Side-chain changes in an antibody Fv directed at a bacterial VOC family protein

A loop tyrosine, flanked by another tyrosine and a histidine, was the most distinctive residue of the site on the target, a bacterial VOC family protein. All structures and all shifts in binding were predicted by computation, and none was checked by measurement.

Target sequence: MIEPIGIYHIGIPVDDLDRAEGFYTKVLGMKVAARIGESGARLVRLKCGDADVVLFQRPRPLRRNTLQEDGIAHQAFEVAPETFDEAVAFLKSQGYYHEGPVVRPSGRAVYFFDSEGNYQQLHASQ

Starting Fv: VH: EVQLVESGGGLVQPGGSLKLSCAASGFTFRSNYMNWVRQAPGKGLEWVARIDGKSFNYDTYYADSVKDRFTISRDDSKNTAYLQMNNLKTEDTAVYYCARIDFIGGRRESYWGQGTLVTVSS VL: QTVVTQEPSLTVSPGGTVTLTCGSSTGAVTGGNPVNWVQQKPGQAPRGLIGSTSNRFSGTPARFSGSLLGGKAALTLSGVQPEDEAEYYCLLGYSDYRVFGGGTKLTVL

This is the structural model for those sequences.
């Protein structure tokens, strides 16, 4: 039986790596851990709690929305409950489209798109 | 087959009221947000209002030009959205469309009704 | 007050290629501001062409493609047909509101 002990990283395909790095650092507050590779095959690793977010530039991004006709694949980034309202206000102040906030059994959630059009969620437990 | 059918337009004096209806069929109404969009004669499209579906708590949003005068609502049991328009002004004269405009979802459809004319004139 | 800007008019020959753009006064248009493109022919109701910036709706001809270009959303028509003569609106989504561009009148000559 395979027994994972955590998520090591998640990979997010992007059309423009510099634009995406800007979003994940300036909007989502992540820190760059490494930049790897050369023109046309570059990636950026970002720190996000106990896991990394890896942004990688592809010549042609995957059809993100067409894999999920009955649903939309996304990541949920955890934020501290006391900062959730500020995070929503920040998305609005920067002019980003979002849906919510809404209350779920697990806590509060807000849904948005990153600079590359990837569907994302902020979540605050409780 | 998806259909959106607007009704309730007509001639009204400034300061008057009308209620528009948008009857929907052919899709799961309760899980979709609905929009009203208007077009004044010879002008472009203007977004008017949005109402979210059940999973986003039926929240409502309005263009500044109609805020506090118009109210969007829905009745999911009748698959119908509504636009209550109060204190109408001559600049509210337009064809009013209901539309499903989806910013999320890959191959989802965008559907528009044929519109209903509202004329605000003395 | 958010303003969405489109070219007022463009002309293209049948079989040609034309690109319509959609810019926002709030800054560069990215994937974080999903765009819908809408076609309207004279005397007709609007028709959605593209959602989520690049996803063609069912029934949208393959000659229509959506993308991001130079900080704007773009609608490219390749192999333009006479029936593509219409007005084209972009619609940007924000959390509290939606904003249509002023529309581009496309003439096919």
């Amino acid at each position: 039986m395979i027994e994972p002990i955590g998520i090591y990283h998640i990979g997010i395909p992007v059309d423009d790596l510099d634009r995406a790095e800007g979003f994940y650092t300036k909007v989502l507050g992540m820190k760059v851990a490494a930049r790897i590779g050369e023109s046309g095959a570059r990636l950026v690793r970002l720190k996000c709690g106990d896991a990394d977010v890896v942004l990688f530039q592809r010549p042609r991004p995957l059809r993100r929305n067409t894999l999920q006709e009955d649903g939309i694949a996304h990541q949920a980034f955890e934020v501290a409950p006391e900062t959730f309202d500020e995070a929503v206000a920040f998305l609005k102040s920067q002019g980003y489209y979002h849906e919510g906030p809404v209350v779920r059994p697990s806590g509060r959630a807000v849904y948005f798109f990153d600079s590359e059009g990837n569907y994302q969620q902020l979540h605050a437990s409780q | 087959e998806v259909q959106l059918v607007e009704s309730g337009g007509g001639l009204v004096q400034p300061g008057g009221s009308l209620k528009l209806s948008c009857a929907a069929s052919g899709f799961t109404f309760r899980s979709n947000y609905m929009n009203w969009v208007r077009q004044a004669p010879g002008k472009g499209l203007e977004w008017v209002a949005r109402i979210d579906g059940k999973s986003f708590n039926y929240d409502t949003y309005y263009a500044d030009s109609v805020k506090d005068r118009f109210t969007i609502s829905r009745d999911d049991s009748k698959n119908t959205a509504y636009l209550q328009m109060n204190n109408l002004k001559t600049e509210d004269t337009a064809v009013y469309y209901c539309a499903r405009i989806d910013f999320i979802g890959g191959r989802r459809e965008s559907y528009w009704g044929q519109g209903t004319l509202v004329t605000v004139s003395s | 007050q958010t303003v969405v800007t489109q070219e007022p008019s463009l002309t293209v020959s049948p079989g040609g290629t034309v690109t319509l753009t959609c810019g926002s006064s709030t800054g560069a248009v990215t994937g974080g501001n999903p765009v819908n493109w809408v076609q309207q022919k004279p005397g007709q109701a609007p028709r959605g062409l593209i959602g989520s910036t690049s996803n063609r709706f069912s029934g949208t001809p393959a000659r229509f493609s959506g993308s991001l270009l130079g900080g704007k959303a773009a609608l490219t028509l390749s192999g333009v047909q006479p029936e593509d003569e219409a007005e084209y609106y972009c619609l940007l989504g924000y959390s509290d509101y939606r904003v249509f561009g002023g529309g581009t009148k496309l003439t096919v000559l």

Numbering ran sequentially along each chain and followed no antibody scheme. In the starting design, that tyrosine, target Tyr97, lay against heavy-chain Phe103 and light-chain Pro34 and Arg98. Each variant was made from the best design so far, called the parent.

Variant 1. Binding after changing light-chain glycine 31 to aspartate and valine 35 to alanine was predicted to be greatly reduced. In the parent's CDR-L1, Gly31 shared a backbone hydrogen bond with target Ser115, while Val35 had no steady contact. The variant could not be placed reliably on the target. A carboxylate may have been unwelcome near target Asp114 and Glu116, although the two changes were not separated.

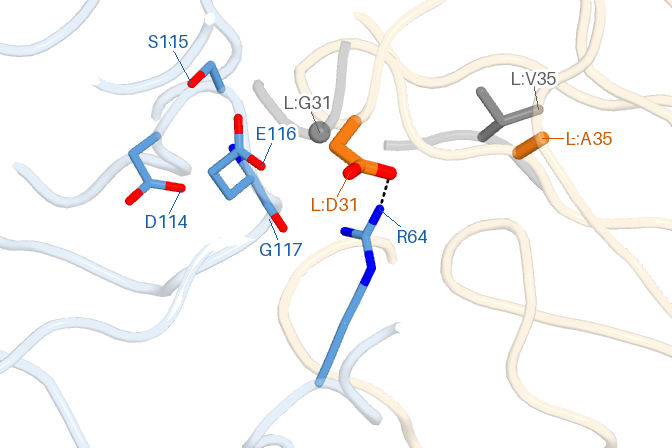
Light-chain glycine 31 to aspartate and valine 35 to alanine near target Asp114, Ser115 and Glu116, with old side chains gray, new ones orange and target residues blue. Only one of the repeated predictions is pictured each time, with dashes for its possible hydrogen bonds; the discussion ignores those that don't recur across predictions.

Variant 2. Heavy-chain glycine 105 to proline, combined with light-chain proline 34 to leucine, tyrosine 94 to phenylalanine and aspartate 96 to glutamate, gave computed binding far inferior to the parent's. Pro34 had rested against target Tyr97 and Phe113, and Asp96 had formed a salt bridge with target Lys92; the other two only grazed the target. No dependable pose emerged. Leucine perhaps fitted between the aromatic rings less well than the compact proline.

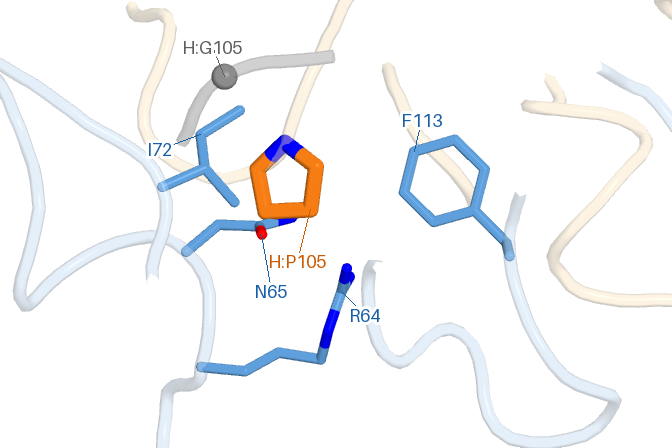
Heavy-chain glycine 105 to proline, laid onto the parent's pose, with target Asn65 and Ile72.

Variant 3. The Fv bearing heavy-chain serine 55 to tryptophan and light-chain serine 52 to tyrosine was predicted to engage the target less tightly than the parent. Ser55 in CDR-H2 had bonded through its backbone to target Arg104, and Ser52 in CDR-L2 had no persistent partner. Either large ring could have crowded the interface, but the pose was too uncertain to tell.

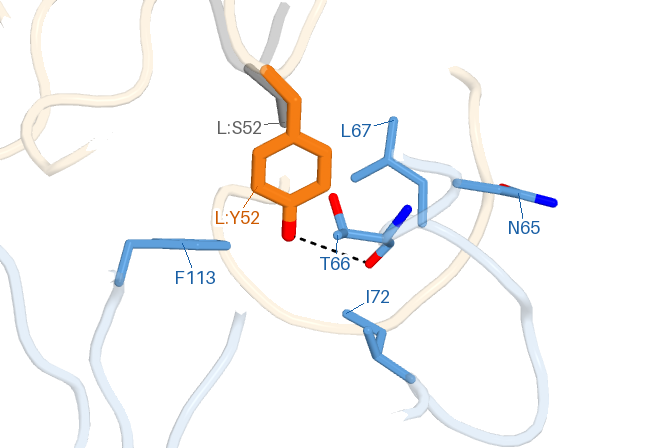
Light-chain serine 52 to tyrosine, with target Asn65, Thr66 and Leu67.

Variant 4. According to the model, light-chain serine 54 to asparagine probably left affinity about the same. This CDR-L2 position went from no steady contact to brushing target Leu62 and Arg63, as might be expected of a polar exchange at the rim. The parent was retained.

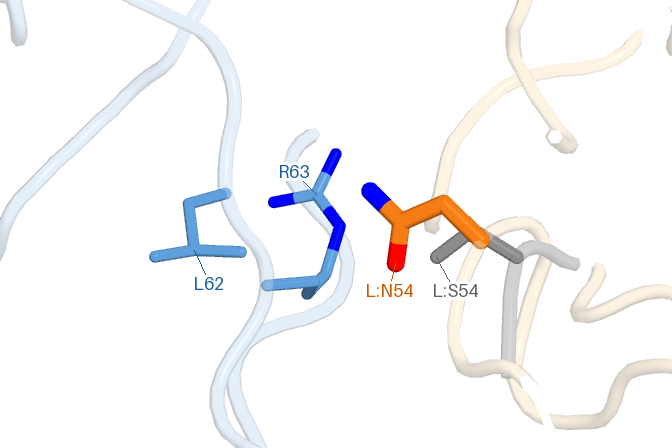
Light-chain serine 54 to asparagine, with target Leu62 and Arg63.

Variant 5. With heavy-chain tyrosine 33 to glycine and isoleucine 104 to threonine, plus light-chain tyrosine 94 to phenylalanine and arginine 98 to threonine, the Fv was expected to bind about as tightly as the parent. Thr104 kept the isoleucine's contact with target Phe113 but not those with Glu99 and Tyr119. The packing of Arg98 against target Tyr97 disappeared, as did the faint contacts of Tyr33. In return, Phe94 settled against target Gly95, and light-chain Ser95 bonded to the backbone of target His98. Gains and losses may have cancelled, and the changes were not kept.

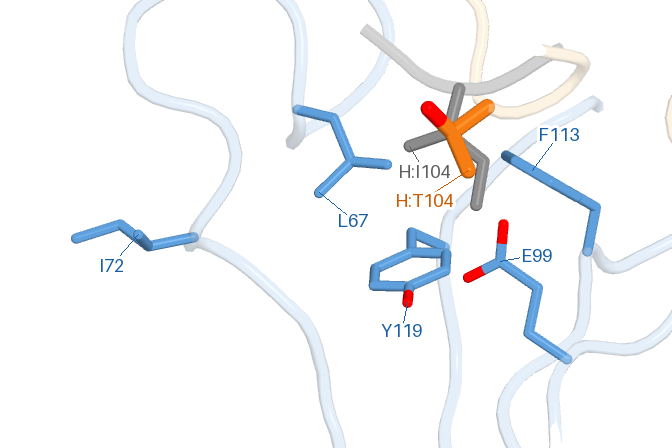
Heavy-chain isoleucine 104 to threonine, with target Glu99, Phe113 and Tyr119.

Variant 6. After heavy-chain arginine 107 to tyrosine and light-chain glycine 31 to histidine, predicted binding was reduced. Arg107 in CDR-H3 had only skimmed target Thr66 and Glu69, whereas Gly31 had bonded to the backbone of target Ser115. The variant's placement was unresolved. Together with variant 1, this suggested that a side chain at light-chain position 31 hindered the close approach of the backbones.

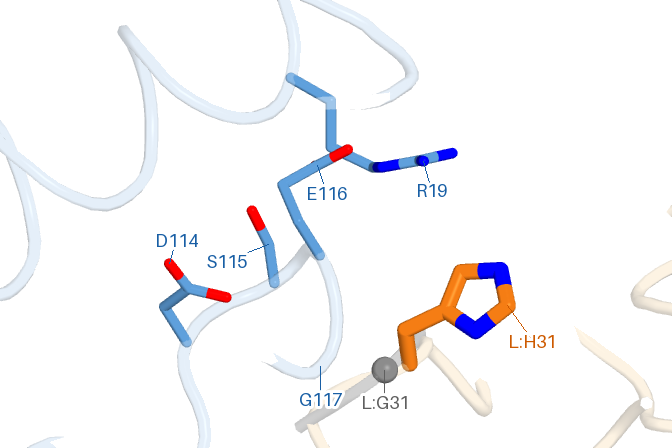
Light-chain glycine 31 to histidine, with target Arg19, Ser115 and Glu116.

Variant 7. When heavy-chain phenylalanine 56 to histidine and glutamate 109 to serine were combined with light-chain proline 34 to alanine and glycine 93 to valine, modelled binding was much poorer than the parent's. Phe56 had covered target Glu99, Gly100, Val102 and Tyr111, and Pro34 had met target Tyr97 and Phe113. Gly93 had just reached Tyr97, and Glu109 had no stable contact. No trustworthy pose was found, but the more polar histidine and smaller alanine plausibly weakened both nonpolar patches.

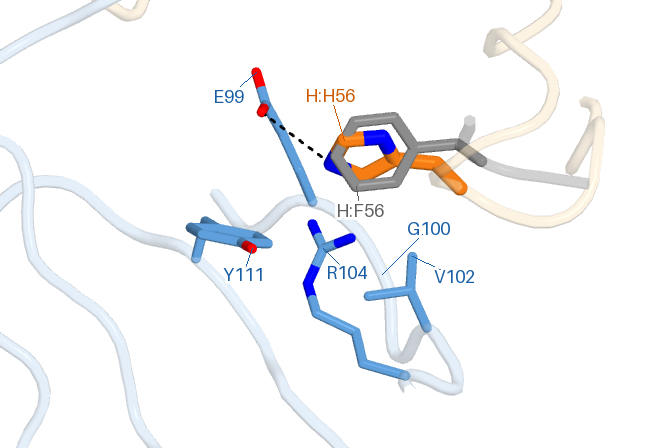
Heavy-chain phenylalanine 56 to histidine, with target Glu99, Val102 and Tyr111.

Variant 8. The Fv bearing heavy-chain glycine 105 to glutamine and light-chain threonine 30 to serine, glycine 31 to leucine and proline 34 to threonine was computed to bind far less tightly than the parent. Thr30 had leaned on target Arg19 and Ser115, so the changes altered CDR-L1 packing on both sides of the Gly31 backbone bond. Gly105 had been peripheral. Without a settled pose, no single change could be blamed.

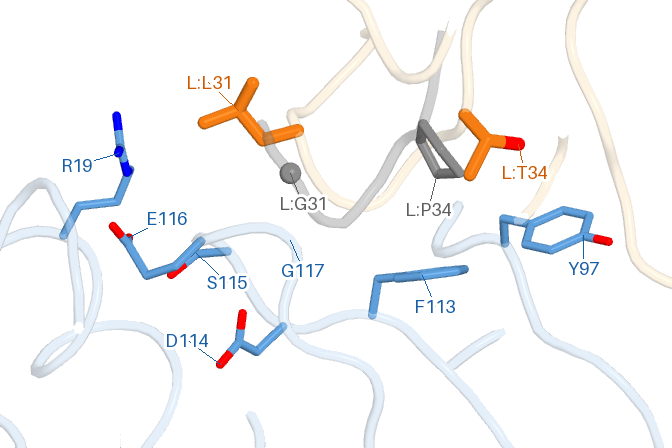
Light-chain glycine 31 to leucine and proline 34 to threonine, with target Tyr97, Phe113 and Ser115.

Variant 9. In the model, heavy-chain phenylalanine 56 to asparagine with glycine 106 to leucine sharply lowered affinity. Gly106 had made only glancing contact with target Asn65, and the variant's position could not be established. A small amide was probably a poor substitute for a phenyl ring against target Val102 and Tyr111, though leucine could also have distorted CDR-H3.

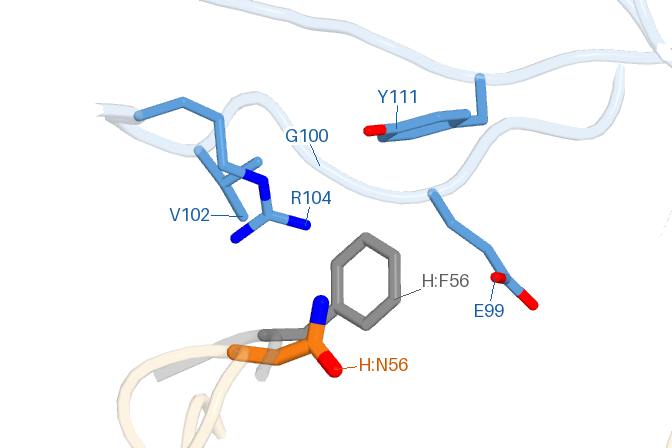
Heavy-chain phenylalanine 56 to asparagine, laid onto the parent's pose, with target Val102 and Tyr111.

Variant 10. Taken together, heavy-chain phenylalanine 56 to tryptophan and arginine 107 to serine, with light-chain asparagine 33 to glycine and aspartate 96 to asparagine, were expected to weaken binding greatly. The changes removed the amide that had bonded to the backbone of target Gly95 and the charge that had paired with target Lys92. Tryptophan may also have been too large for the Phe56 site, but there was no reliable structure to confirm this.

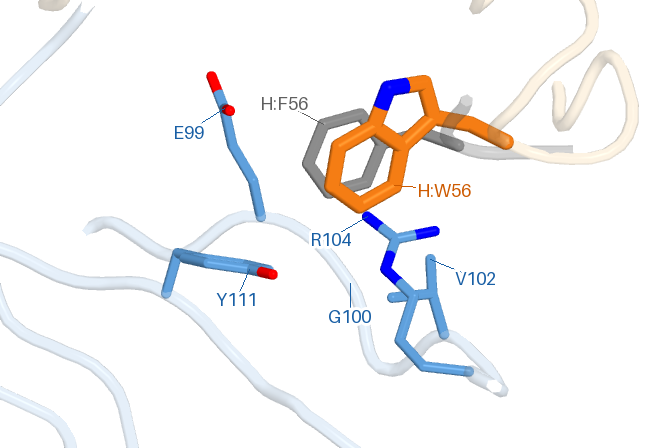
Heavy-chain phenylalanine 56 to tryptophan, laid onto the parent's pose, with target Gly100, Val102 and Tyr111.

Variant 11. Binding after heavy-chain isoleucine 104 to threonine and light-chain proline 34 to threonine, serine 54 to asparagine and glycine 93 to alanine was predicted to improve. The pose shifted. Thr104, whose hydroxyl allowed bonding unavailable to isoleucine, hydrogen-bonded to target Glu69 and the Arg64 backbone, and heavy-chain Tyr33 also bonded to Glu69. The methyl group of Ala93 in CDR-L3 pressed against target Tyr97, and Asn54 met target Pro61. Thr34 held target Phe113 but not Tyr97, and light-chain Asn33 lost its bond to target Gly95. No change could be credited separately, and all four passed into the new parent.

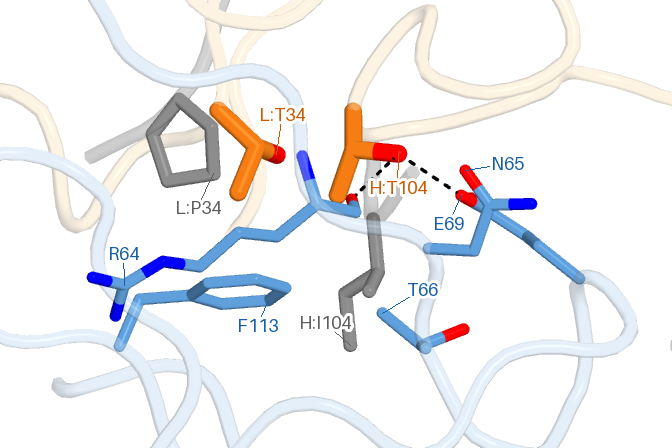
Heavy-chain isoleucine 104 to threonine and light-chain proline 34 to threonine, the old Fv laid onto the new pose, with target Arg64, Glu69 and Phe113.

Variant 12. Set against this parent, the variant with heavy-chain arginine 50 to serine and arginine 107 to tyrosine was far inferior in predicted binding. Arg50 had both packed against and hydrogen-bonded to target Tyr97. Arg107 had formed a salt bridge with target Asp70 and a backbone bond to Asn65. The variant had no well-defined pose, but serine lacked arginine's reach and tyrosine its charge, and either loss could have mattered.

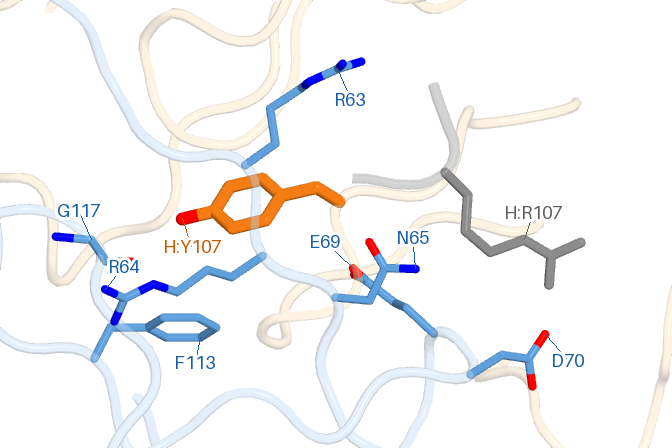
Heavy-chain arginine 107 to tyrosine, laid onto the parent's pose, with target Asn65, Glu69 and Asp70.

Variant 13. The Fv bearing heavy-chain threonine 104 to proline and light-chain glycine 32 to alanine was modelled to engage the target more tightly than the parent. Ala32 kept the backbone bond with target Asp114 and added packing against Tyr96. The pose moved again: Pro104 gave up the threonine's hydrogen bonds and only brushed target Ile72 and Glu99. Heavy-chain Tyr33 moved from target Gln68 and Glu69 to Glu99, and heavy-chain Arg107 reached target Ile72. The added methyl group or a stiffer CDR-H3 may have outweighed the lost bonds. Both changes were carried forward.

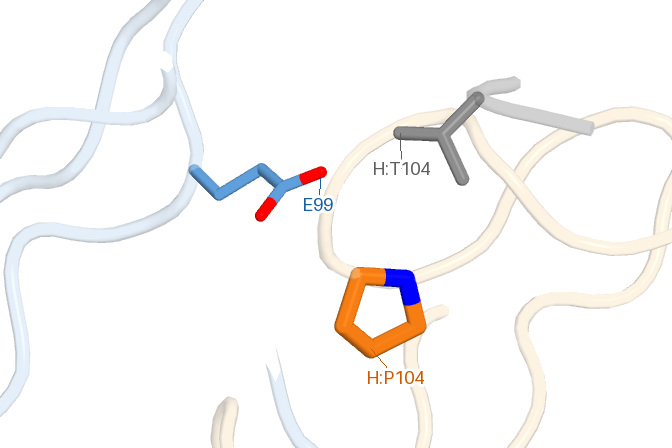
Heavy-chain threonine 104 to proline, the old Fv laid onto the new pose, with target Glu99.

Variant 14. Per the model, light-chain threonine 34 to proline, a return to the starting residue, raised affinity. Proline touched both target Tyr97 and Phe113, where threonine had touched only Phe113. Light-chain Asn33 regained its bond to the target Gly95 backbone, while light-chain Ser95 left Gly95 and heavy-chain Arg107 left target Ile72. The ring probably suited the aromatic pair and helped shape CDR-L1. This isolated change was kept.

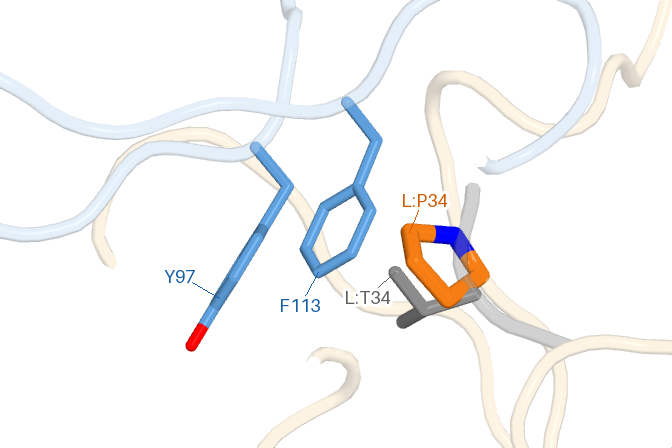
Light-chain threonine 34 to proline, with target Tyr97 and Phe113.

Variant 15. With heavy-chain phenylalanine 56 to tyrosine and light-chain alanine 32 to serine, the Fv was expected to bind less tightly than the parent. Tyr56 gained a hydrogen bond to target Tyr119 but lost contact with Gly100. Ser32 stayed against target Tyr96 and added bonds to the backbone of Phe113, Asp114 and Ser115. These mostly added contacts did not explain the decline; burying the hydroxyls may have cost more than their bonds returned. The parent stood.

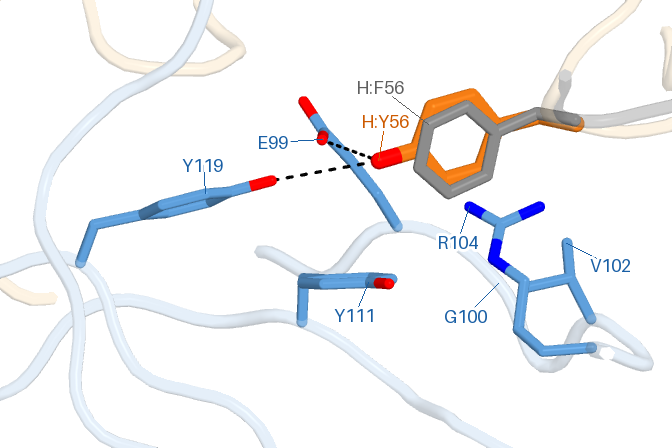
Heavy-chain phenylalanine 56 to tyrosine, with target Gly100, Tyr111 and Tyr119.

Variant 14 was the best design overall, with a confidently modelled interface and predicted binding far better than the start's. It carried heavy-chain isoleucine 104 to proline and light-chain glycine 32 to alanine, serine 54 to asparagine and glycine 93 to alanine.

Final Fv: VH: EVQLVESGGGLVQPGGSLKLSCAASGFTFRSNYMNWVRQAPGKGLEWVARIDGKSFNYDTYYADSVKDRFTISRDDSKNTAYLQMNNLKTEDTAVYYCARIDFPGGRRESYWGQGTLVTVSS VL: QTVVTQEPSLTVSPGGTVTLTCGSSTGAVTGANPVNWVQQKPGQAPRGLIGSTNNRFSGTPARFSGSLLGGKAALTLSGVQPEDEAEYYCLLAYSDYRVFGGGTKLTVL

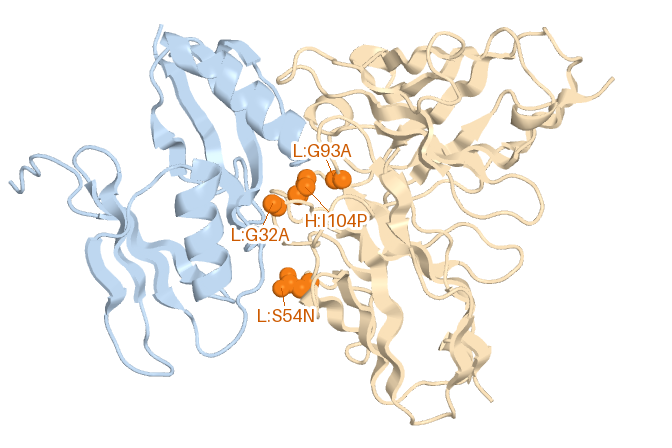
The final complex, with the target pale blue, the Fv pale orange and side chains that differ from the start as orange spheres.

The predictions favored a CDR-L1 that met the target backbone closely. Light-chain Thr30 lay against target Arg19, and light-chain Gly31, Ala32 and Asn33 bonded to target Ser115, Asp114 and Gly95, respectively. Against the target's aromatic Tyr96, Tyr97 and Phe113, they favored compact nonpolar side chains: light-chain Ala32, Ala93 and Pro34, of which only the proline was tested alone. On the heavy chain, they favored Phe56 over target Val102 and Tyr111, supported by the Ser55 backbone at target Arg104, Tyr33 at target Glu99 and Arg107 at target Thr66. Heavy-chain position 104 accepted proline despite making little contact.

The predictions disfavored side chains at light-chain position 31, polar or larger replacements for heavy-chain Phe56, and removal of heavy-chain Arg50 or Arg107, although each was tried only alongside other changes. Extra hydrogen bonds alone did not ensure better predicted binding.